# Designing a nanobody against a rattlesnake C-type lectin

The site on lectoxin-Thr1-like, a C-type lectin from Crotalus, asks a binder to handle several kinds of chemistry at once. A helix carries acidic side chains among methionine, alanine and tyrosines, and beside it lie strands with exposed backbone and nonpolar groups. A binder has to cover the greasy parts without leaving the polar ones buried and unpaired.

Target sequence: MNGLCYKVFEEQKNWNDAEMFCRKHKPGCHLAALHSMAESADLAEYVSDYITKKDHVWIGLNDPKKQRNWEWTDRSCIDYLSWHPGEPNNVGNLEFCVILLTVSDYKTWNDVSCDALRPFICQCKF

Starting nanobody (VHH): QVQLQESGGGLVQAGGSLRLSCAASRSTFKINQMNWYRQPPGMQRELVATIYHDGRIYYADSVKGRFTISRDRARNTVYLQMNSLKPEDTGVYYCNAFLRDRNQRTLFSYWGQGTQVTVSS

The two are predicted to dock like this:
């Protein structure tokens, strides 16, 4: 009955502000969560087609307690992983948020500092 | 608004065949990707087969060689031909479609209600 709606926003926000933007956008919205290779592939193609200034993009995976325990902001299960080779590497013990990487055409993930300003993807139930 | 309706499930003996259909309601949106998932009893939903916009096809290893996904673009319908069925193929089969609204620059993912497939030994 229900489905998901995804939209890329090119306004640049840090991770927390991006998540709050999604939540205020509509009830049931969060930064995007990914649960299969089919979903990841279509979302990556969508982002590549619509983003006008190529940049890494926030998704809803973070490590809020800084204990290397990744969580989707929508509280869904971690049942699919697409870390870029060598990731997550927690450079400088400062990397607690996750991006889709431009170098993989948004198909793989990297842990990064949550403070950088970046475009992001909201996911909403409808 | 798109609605997906699965059909063709049922009870079948091991070694038998079923053909699932998933029809999309009339829509101005172009369907980009169609997927079949299944949820075995007591387990999480898993991807079974995908047909992409450009016609590329993916099958999970567990069904490769036995299942065939196909699509009828004129009827907005995707099919899953399931041959040589095994008891482990038992579960609820879900159709899933990705489509784009070019006006709002938005990606949608729609799910059907599911159809039960039961393979008896």
């Amino acid at each position: 009955m229900n489905g998901l709606c995804y939209k890329v926003f090119e306004e640049q926000k840090n991770w927390n502000d991006a998540e709050m933007f999604c939540r205020k956008h509509k009830p049931g919205c969060h930064l995007a969560a990914l649960h299969s290779m089919a979903e990841s592939a279509d979302l990556a193609e969508y982002v590549s087609d619509y983003i006008t200034k190529k940049d890494h993009v926030w998704i809803g995976l973070n490590d809020p307690k800084k204990q290397r325990n990744w969580e989707w902001t929508d509280r869904s299960c971690i049942d699919y992983l697409s870390w870029h080779p060598g990731e997550p590497n927690n450079v400088g013990n400062l990397e607690f948020c996750v991006i889709l990487l431009t170098v993989s055409d948004y198909k793989t993930w990297n842990d990064v500092s949550c403070d950088a300003l970046r475009p992001f993807i909201c996911q909403c139930k409808f | 608004q798109v609605q997906l309706q699965e059909s063709g499930g049922g009870l079948v003996q091991a070694g038998g065949s079923l053909r699932l259909s998933c029809a999309a309601s009339r829509s101005t949106f172009k369907i980009n990707q169609m997927n079949w998932y299944r949820q075995p009893p007591g387990m999480q939903r898993e991807l079974v087969a995908t047909i992409y916009h450009d016609g590329r096809i993916y099958y999970a290893d567990s069904v490769k060689g036995r299942f065939t996904i196909s699509r009828d673009r004129a009827r907005n319908t995707v099919y899953l031909q399931m041959n040589s069925l095994k008891p482990e193929d038992t579960g609820v089969y879900y159709c899933n479609a990705f489509l784009r609204d070019r006006n709002q620059r938005t990606l949608f993912s729609y799910w059907g209600q599911g159809t039960q497939v039961t393979v008896s030994s």

Residues are numbered sequentially along each chain, without an antibody numbering scheme. All structures and outcomes here are computed predictions, and none has been tested by experiment.

Initially the nanobody's CDR1, CDR2 and framework meet the target around Ser36 to Asp42, while CDR3 reaches along the helix to Tyr50 and runs beside the strand from Leu4 to Lys7. Each design adds a mutation to the best sequence so far, called the reference.

1. S109W enlarges a CDR3 serine whose backbone hydrogen-bonds to that of target Leu4. The variant is predicted to associate far less readily than the reference and is dropped. It has no reliably placed binding pose, so contacts cannot explain the loss, though an indole may be too bulky where the backbones pair.

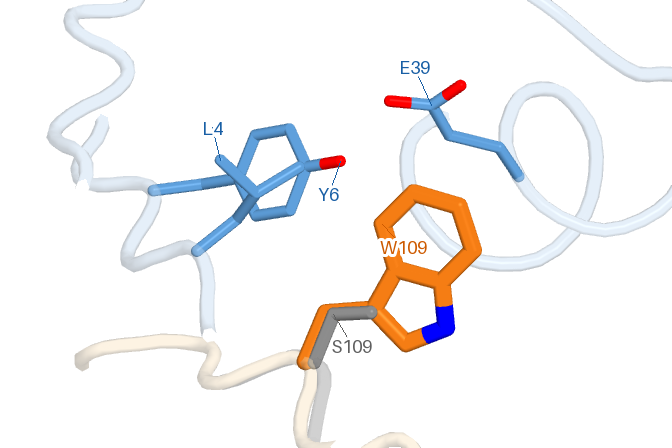
S109W beside target Leu4, Tyr6 and Glu39, with the old side chain gray, the new one orange and target residues blue. Dashes in these pictures mark polar contacts in a single prediction; some don't hold up in repeat predictions, and the text doesn't count them.

2. F98R replaces a CDR3 ring lying against target Glu39 and Asp42. Set against the reference, this is a much weaker predicted binder, and Phe98 stays. Arginine touches the same acids without forming a salt bridge, while binder Arg100 shifts from target Tyr50 toward Glu45. Burying a poorly paired charge probably costs more than the acidic surroundings repay.

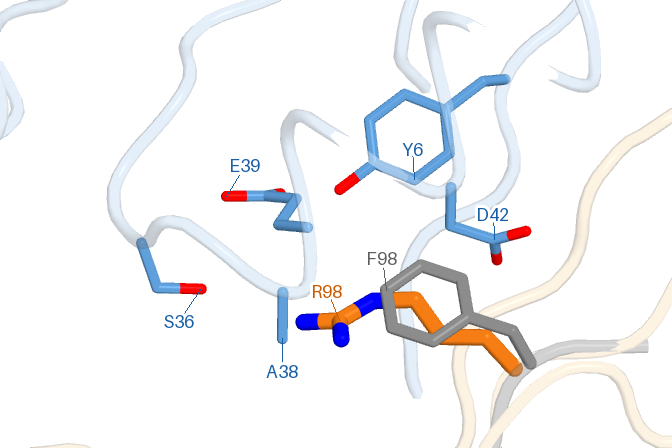
F98R with target Tyr6, Ala38, Glu39 and Asp42.

3. R100K alters a CDR3 arginine that rests on target Tyr46 and Tyr50 and forms a salt bridge with Asp49. The mutation appears to impair modelled binding and is not kept. Lysine pairs with target Glu45 and Asp49 but leaves the tyrosines, and binder Asn32 and Gln33 lose hydrogen bonds. Charge alone seems an incomplete substitute for the flat guanidinium group.

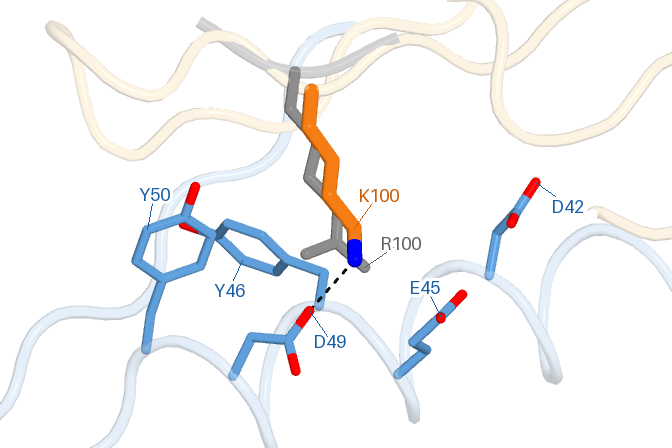
R100K among target Glu45, Tyr46, Asp49 and Tyr50.

4. R100Y puts a ring in place of that same arginine, beside target Tyr46, Asp49 and Tyr50. Once it is in the sequence, affinity is expected to be lower, so arginine remains. The new tyrosine only grazes target Tyr50 and cannot make the salt bridge. Together with the lysine result, this suggests that the position uses both arginine's shape and its charge.

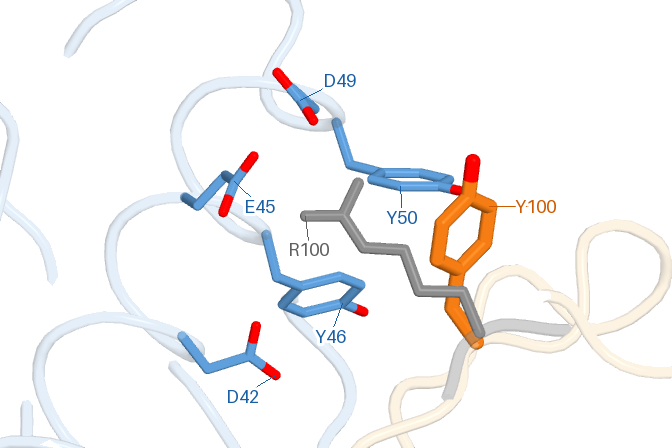
R100Y among target Glu45, Tyr46, Asp49 and Tyr50.

5. Y110R changes a CDR3 tyrosine that leans on target Phe126. The computed association is far poorer than the reference's, and the mutation is discarded. No trustworthy pose emerges, so the cause is uncertain, but a charged group may be a poor neighbor for that phenyl ring.

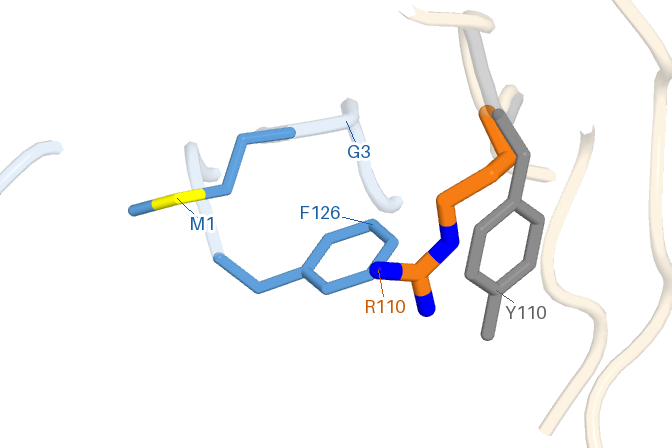
Y110R laid onto the reference pose, near target Met1, Gly3 and Phe126.

6. R105E reverses the charge of a CDR3 residue that lies against target Tyr50, hydrogen-bonds to its backbone, and bonds to Tyr46 through its own main chain. The variant is predicted to be about equivalent to the reference, which stands. Glutamate loses the bond to target Tyr50 but keeps the rest, suggesting that the arginine tip contributes little.

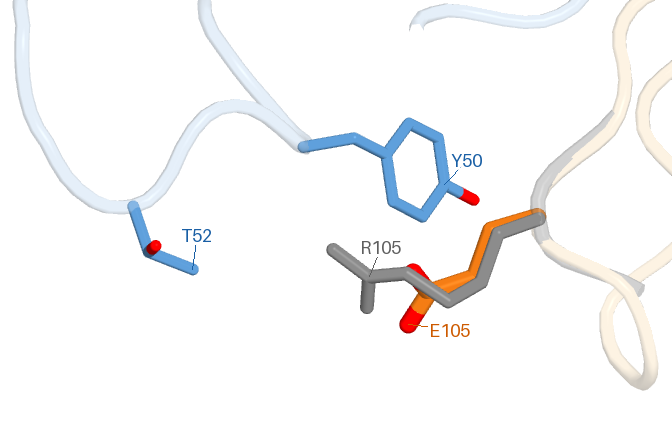
R105E beside target Tyr50 and Thr52.

7. Q33M removes a CDR1 amide that hydrogen-bonds to the backbone of target Ala38 and sits against Asp42. In the model this impairs binding, and glutamine is retained. Methionine touches both residues without the hydrogen bond, and binder Arg100 leaves target Tyr50. Nonpolar contact apparently does not make up for the lost polar pairing.

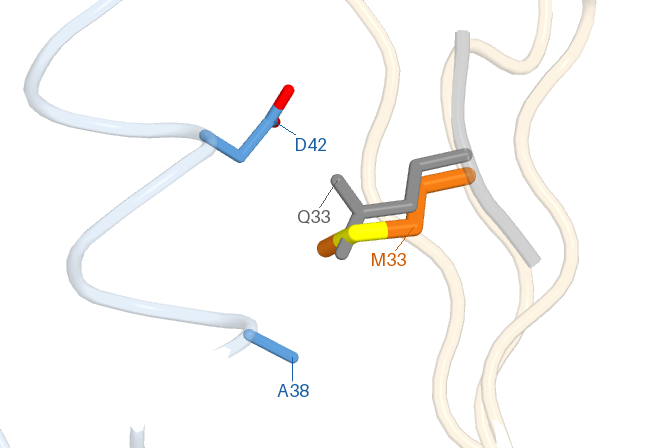
Q33M against target Ala38 and Asp42.

8. F108Y adds a hydroxyl to the CDR3 ring covering target Cys5 and Phe126. With it in place, predicted affinity is essentially unchanged, and so the reference stays. Tyrosine covers the same residues, and its hydroxyl seems to find neither a partner nor an obstacle.

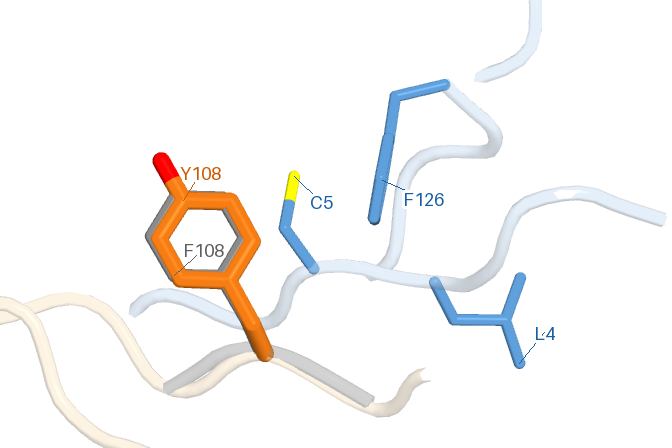
F108Y with target Leu4, Cys5 and Phe126.

9. T50F enlarges a CDR2 threonine that scarcely reaches target Ala38. This variant is predicted to associate more readily and becomes the reference. The ring lies on target Met37 and Ala38, plausibly filling a nonpolar gap. Neighbors adjust too: binder Gln33 meets Ala38 and binder Tyr52 gains contact with Asp42 and a hydrogen bond to Glu45, while Arg100 comes off target Tyr50.

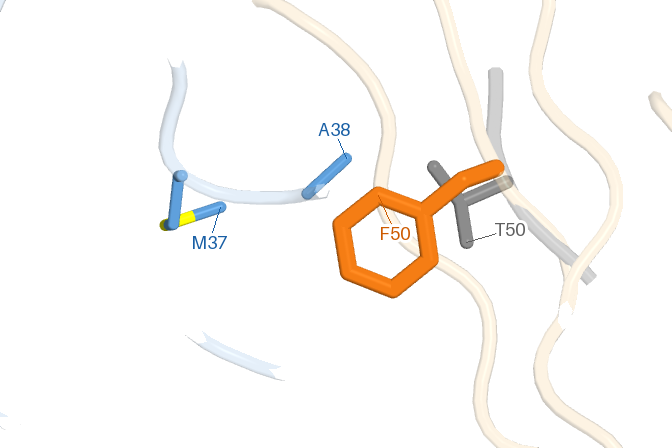
T50F over target Met37 and Ala38.

10. S109D puts an acid at the CDR3 position that pairs with the backbone of target Leu4. Compared with the new reference, it is a far weaker predicted binder and is dropped. No dependable pose is available to inspect. Since tryptophan also fared badly, this stretch may need a small, uncharged side chain.

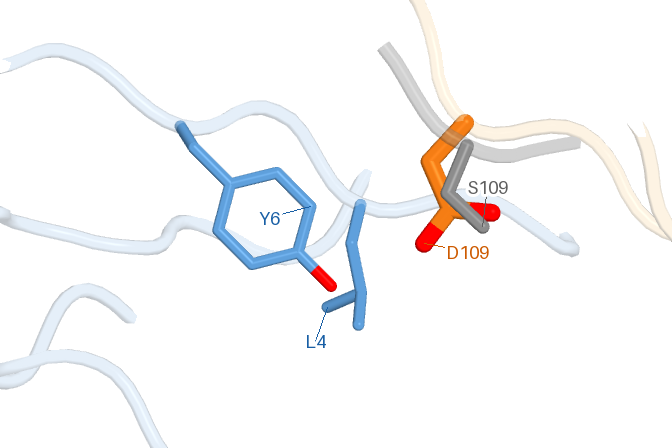
S109D laid onto the reference pose, beside target Leu4 and Tyr6.

11. F108L exchanges the CDR3 ring on target Cys5 and Phe126 for a branched aliphatic group. It appears to improve computed binding and is carried forward. Leucine keeps only Cys5, and binder Thr106 settles onto target Cys5 and Lys7. Binder Arg100 loses a salt bridge to target Glu45, and binder Trp111 a backbone bond to Asn2. Perhaps the smaller residue lets the loop fit the strand better than either ring does.

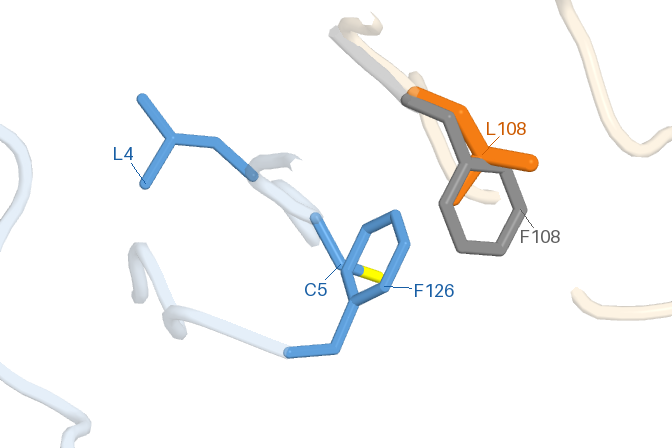
F108L with target Leu4, Cys5 and Phe126.

12. Y52N shortens a CDR2 tyrosine that touches target Asp42 and Glu45 and hydrogen-bonds to the latter. Once it is introduced, affinity is expected to be higher, making this the reference. Asparagine keeps the bond to Glu45, which also gains a hydrogen bond from binder Asn32 and a salt bridge from Arg56. Removing the ring probably admits these partners, outweighing losses that include the bridge from binder Arg100 to target Asp49.

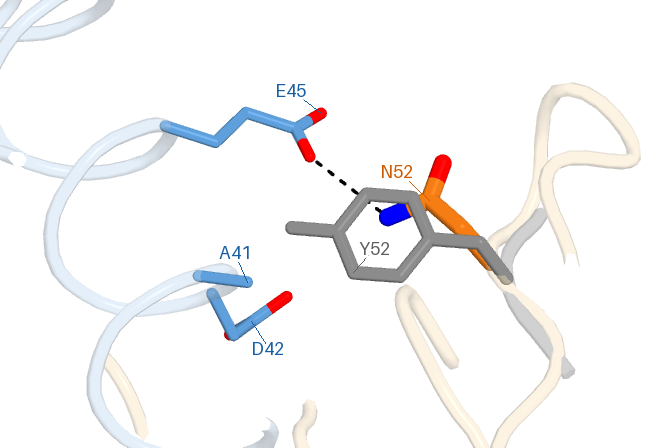
Y52N facing target Ala41, Asp42 and Glu45.

13. R102K changes a CDR3 arginine that just brushes target Tyr50. The variant is modelled to associate about as readily as the reference and is not adopted. Lysine makes the same glancing contact, as one would expect at the rim of an interface.

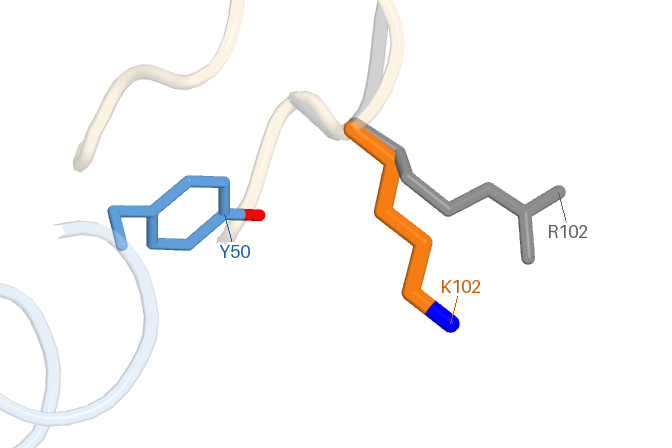
R102K near target Tyr50.

14. Q33W puts an indole where the CDR1 glutamine bonds to the backbone of target Ala38 and touches Asp42. Set against the reference, this is a much weaker predicted binder, so Gln33 stays. Tryptophan contacts target Ala41 and hydrogen-bonds to Asp42 and Glu45, but the Ala38 bond disappears, as with methionine. Binder Asn52 and Arg56 also lose their bonds to Glu45, suggesting that the bulk disrupts a better network than it creates.

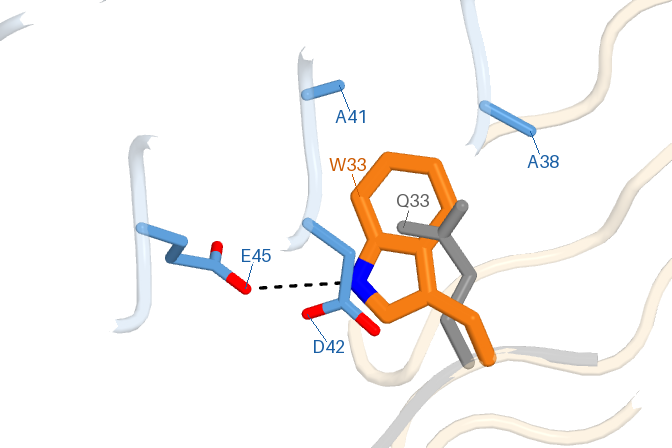
Q33W among target Ala38, Ala41, Asp42 and Glu45.

15. F50D replaces the CDR2 ring on target Met37 and Ala38 with a carboxylate. It appears to impair predicted binding severely and is discarded. Aspartate reaches only Ala38, and binder Asn32 and Asn52 lose their bonds to target Glu45. Uncovering methionine and bringing negative charge toward an acidic helix probably both hurt.

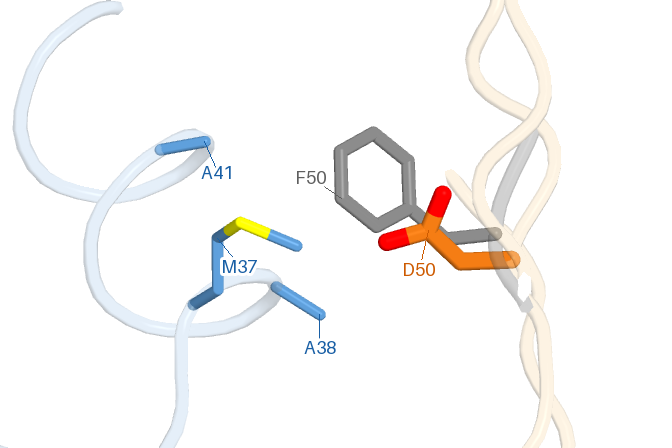
F50D over target Met37, Ala38 and Ala41.

16. R105T shortens the CDR3 arginine that engages target Tyr46 and Tyr50. With threonine there, computed affinity is about the same, and the reference is kept. Like glutamate, it loses the bond to the Tyr50 backbone but preserves the packing and its main-chain bond to Tyr46, which seem to be what counts here.

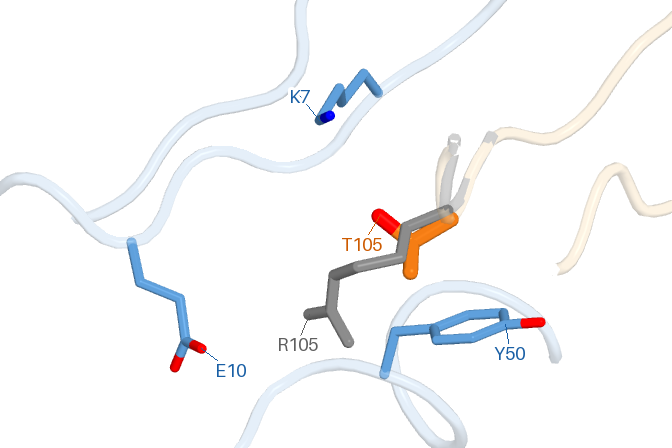
R105T with target Lys7, Glu10 and Tyr50.

17. Y110I makes the CDR3 residue on target Phe126 aliphatic. The variant is predicted to associate about as readily as the reference, which again stands. Isoleucine touches target Phe126 and Met1, while binder Asn35 loses contact with Ala38. Given the arginine result, nonpolar character seems more important here than aromaticity.

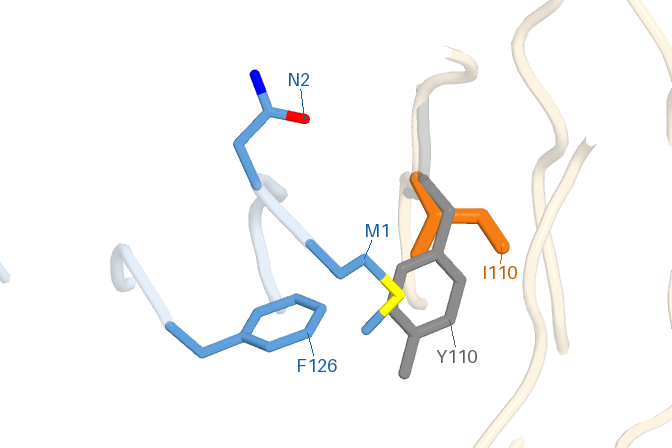
Y110I beside target Met1, Asn2 and Phe126.

18. R100G removes the CDR3 side chain that by now forms a salt bridge with target Asp42, hydrogen-bonds to its backbone and rests on Tyr46. This is a far weaker predicted binder than the reference and is dropped. Glycine holds no consistent contact, and the nanobody adopts another pose. Losing an anchor and loosening the loop may both contribute.

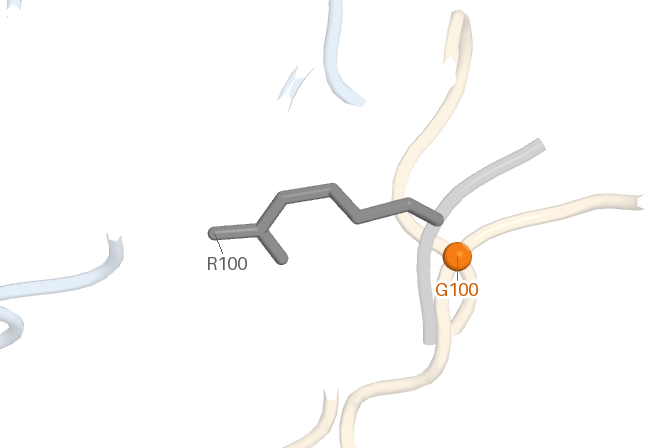
R100G with the reference binder laid onto the new pose, and no target residue near enough to draw.

The best design overall carries T50F, Y52N and F108L. It is predicted to bind far better than the starting nanobody, with a confidently modelled interface.

Final sequence: QVQLQESGGGLVQAGGSLRLSCAASRSTFKINQMNWYRQPPGMQRELVAFINHDGRIYYADSVKGRFTISRDRARNTVYLQMNSLKPEDTGVYYCNAFLRDRNQRTLLSYWGQGTQVTVSS

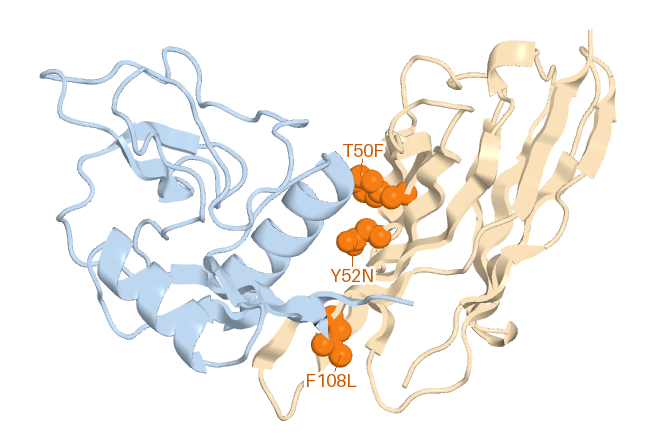
The final complex, with the target pale blue, the binder pale orange and the side chains changed by T50F, Y52N and F108L as orange spheres.

Along the target's helix, the predictions favor matching each patch with its own chemistry. Target Met37 and Ala38 suit a large nonpolar cover, supplied by binder Phe50 alongside Leu47 and Tyr58. Target Glu45 suits a cluster of donors and positive charge, in which a compact Asn52 on the binder is joined by Asn32, His53 and Arg56. Between these patches and toward the tyrosines, the binder does best with Gln33 bonding to the Ala38 backbone, Phe98 lying across Glu39 and Asp42, and Arg100 engaging Asp42 and Tyr46.

Along the strand, the predictions favor backbone pairing of binder Leu107 and Ser109 with target Tyr6 and Leu4, with a small neutral residue at 109, leucine in preference to a ring at 108, and a largely nonpolar residue at 110. Binder positions 102 and 105 tolerate the substitutions tried. The changes to avoid are aspartate at 50 or 109, arginine at 98 or 110, tryptophan at 33 or 109, and loss of the Gln33 amide or the Arg100 guanidinium, even when the replacement makes new contacts of its own.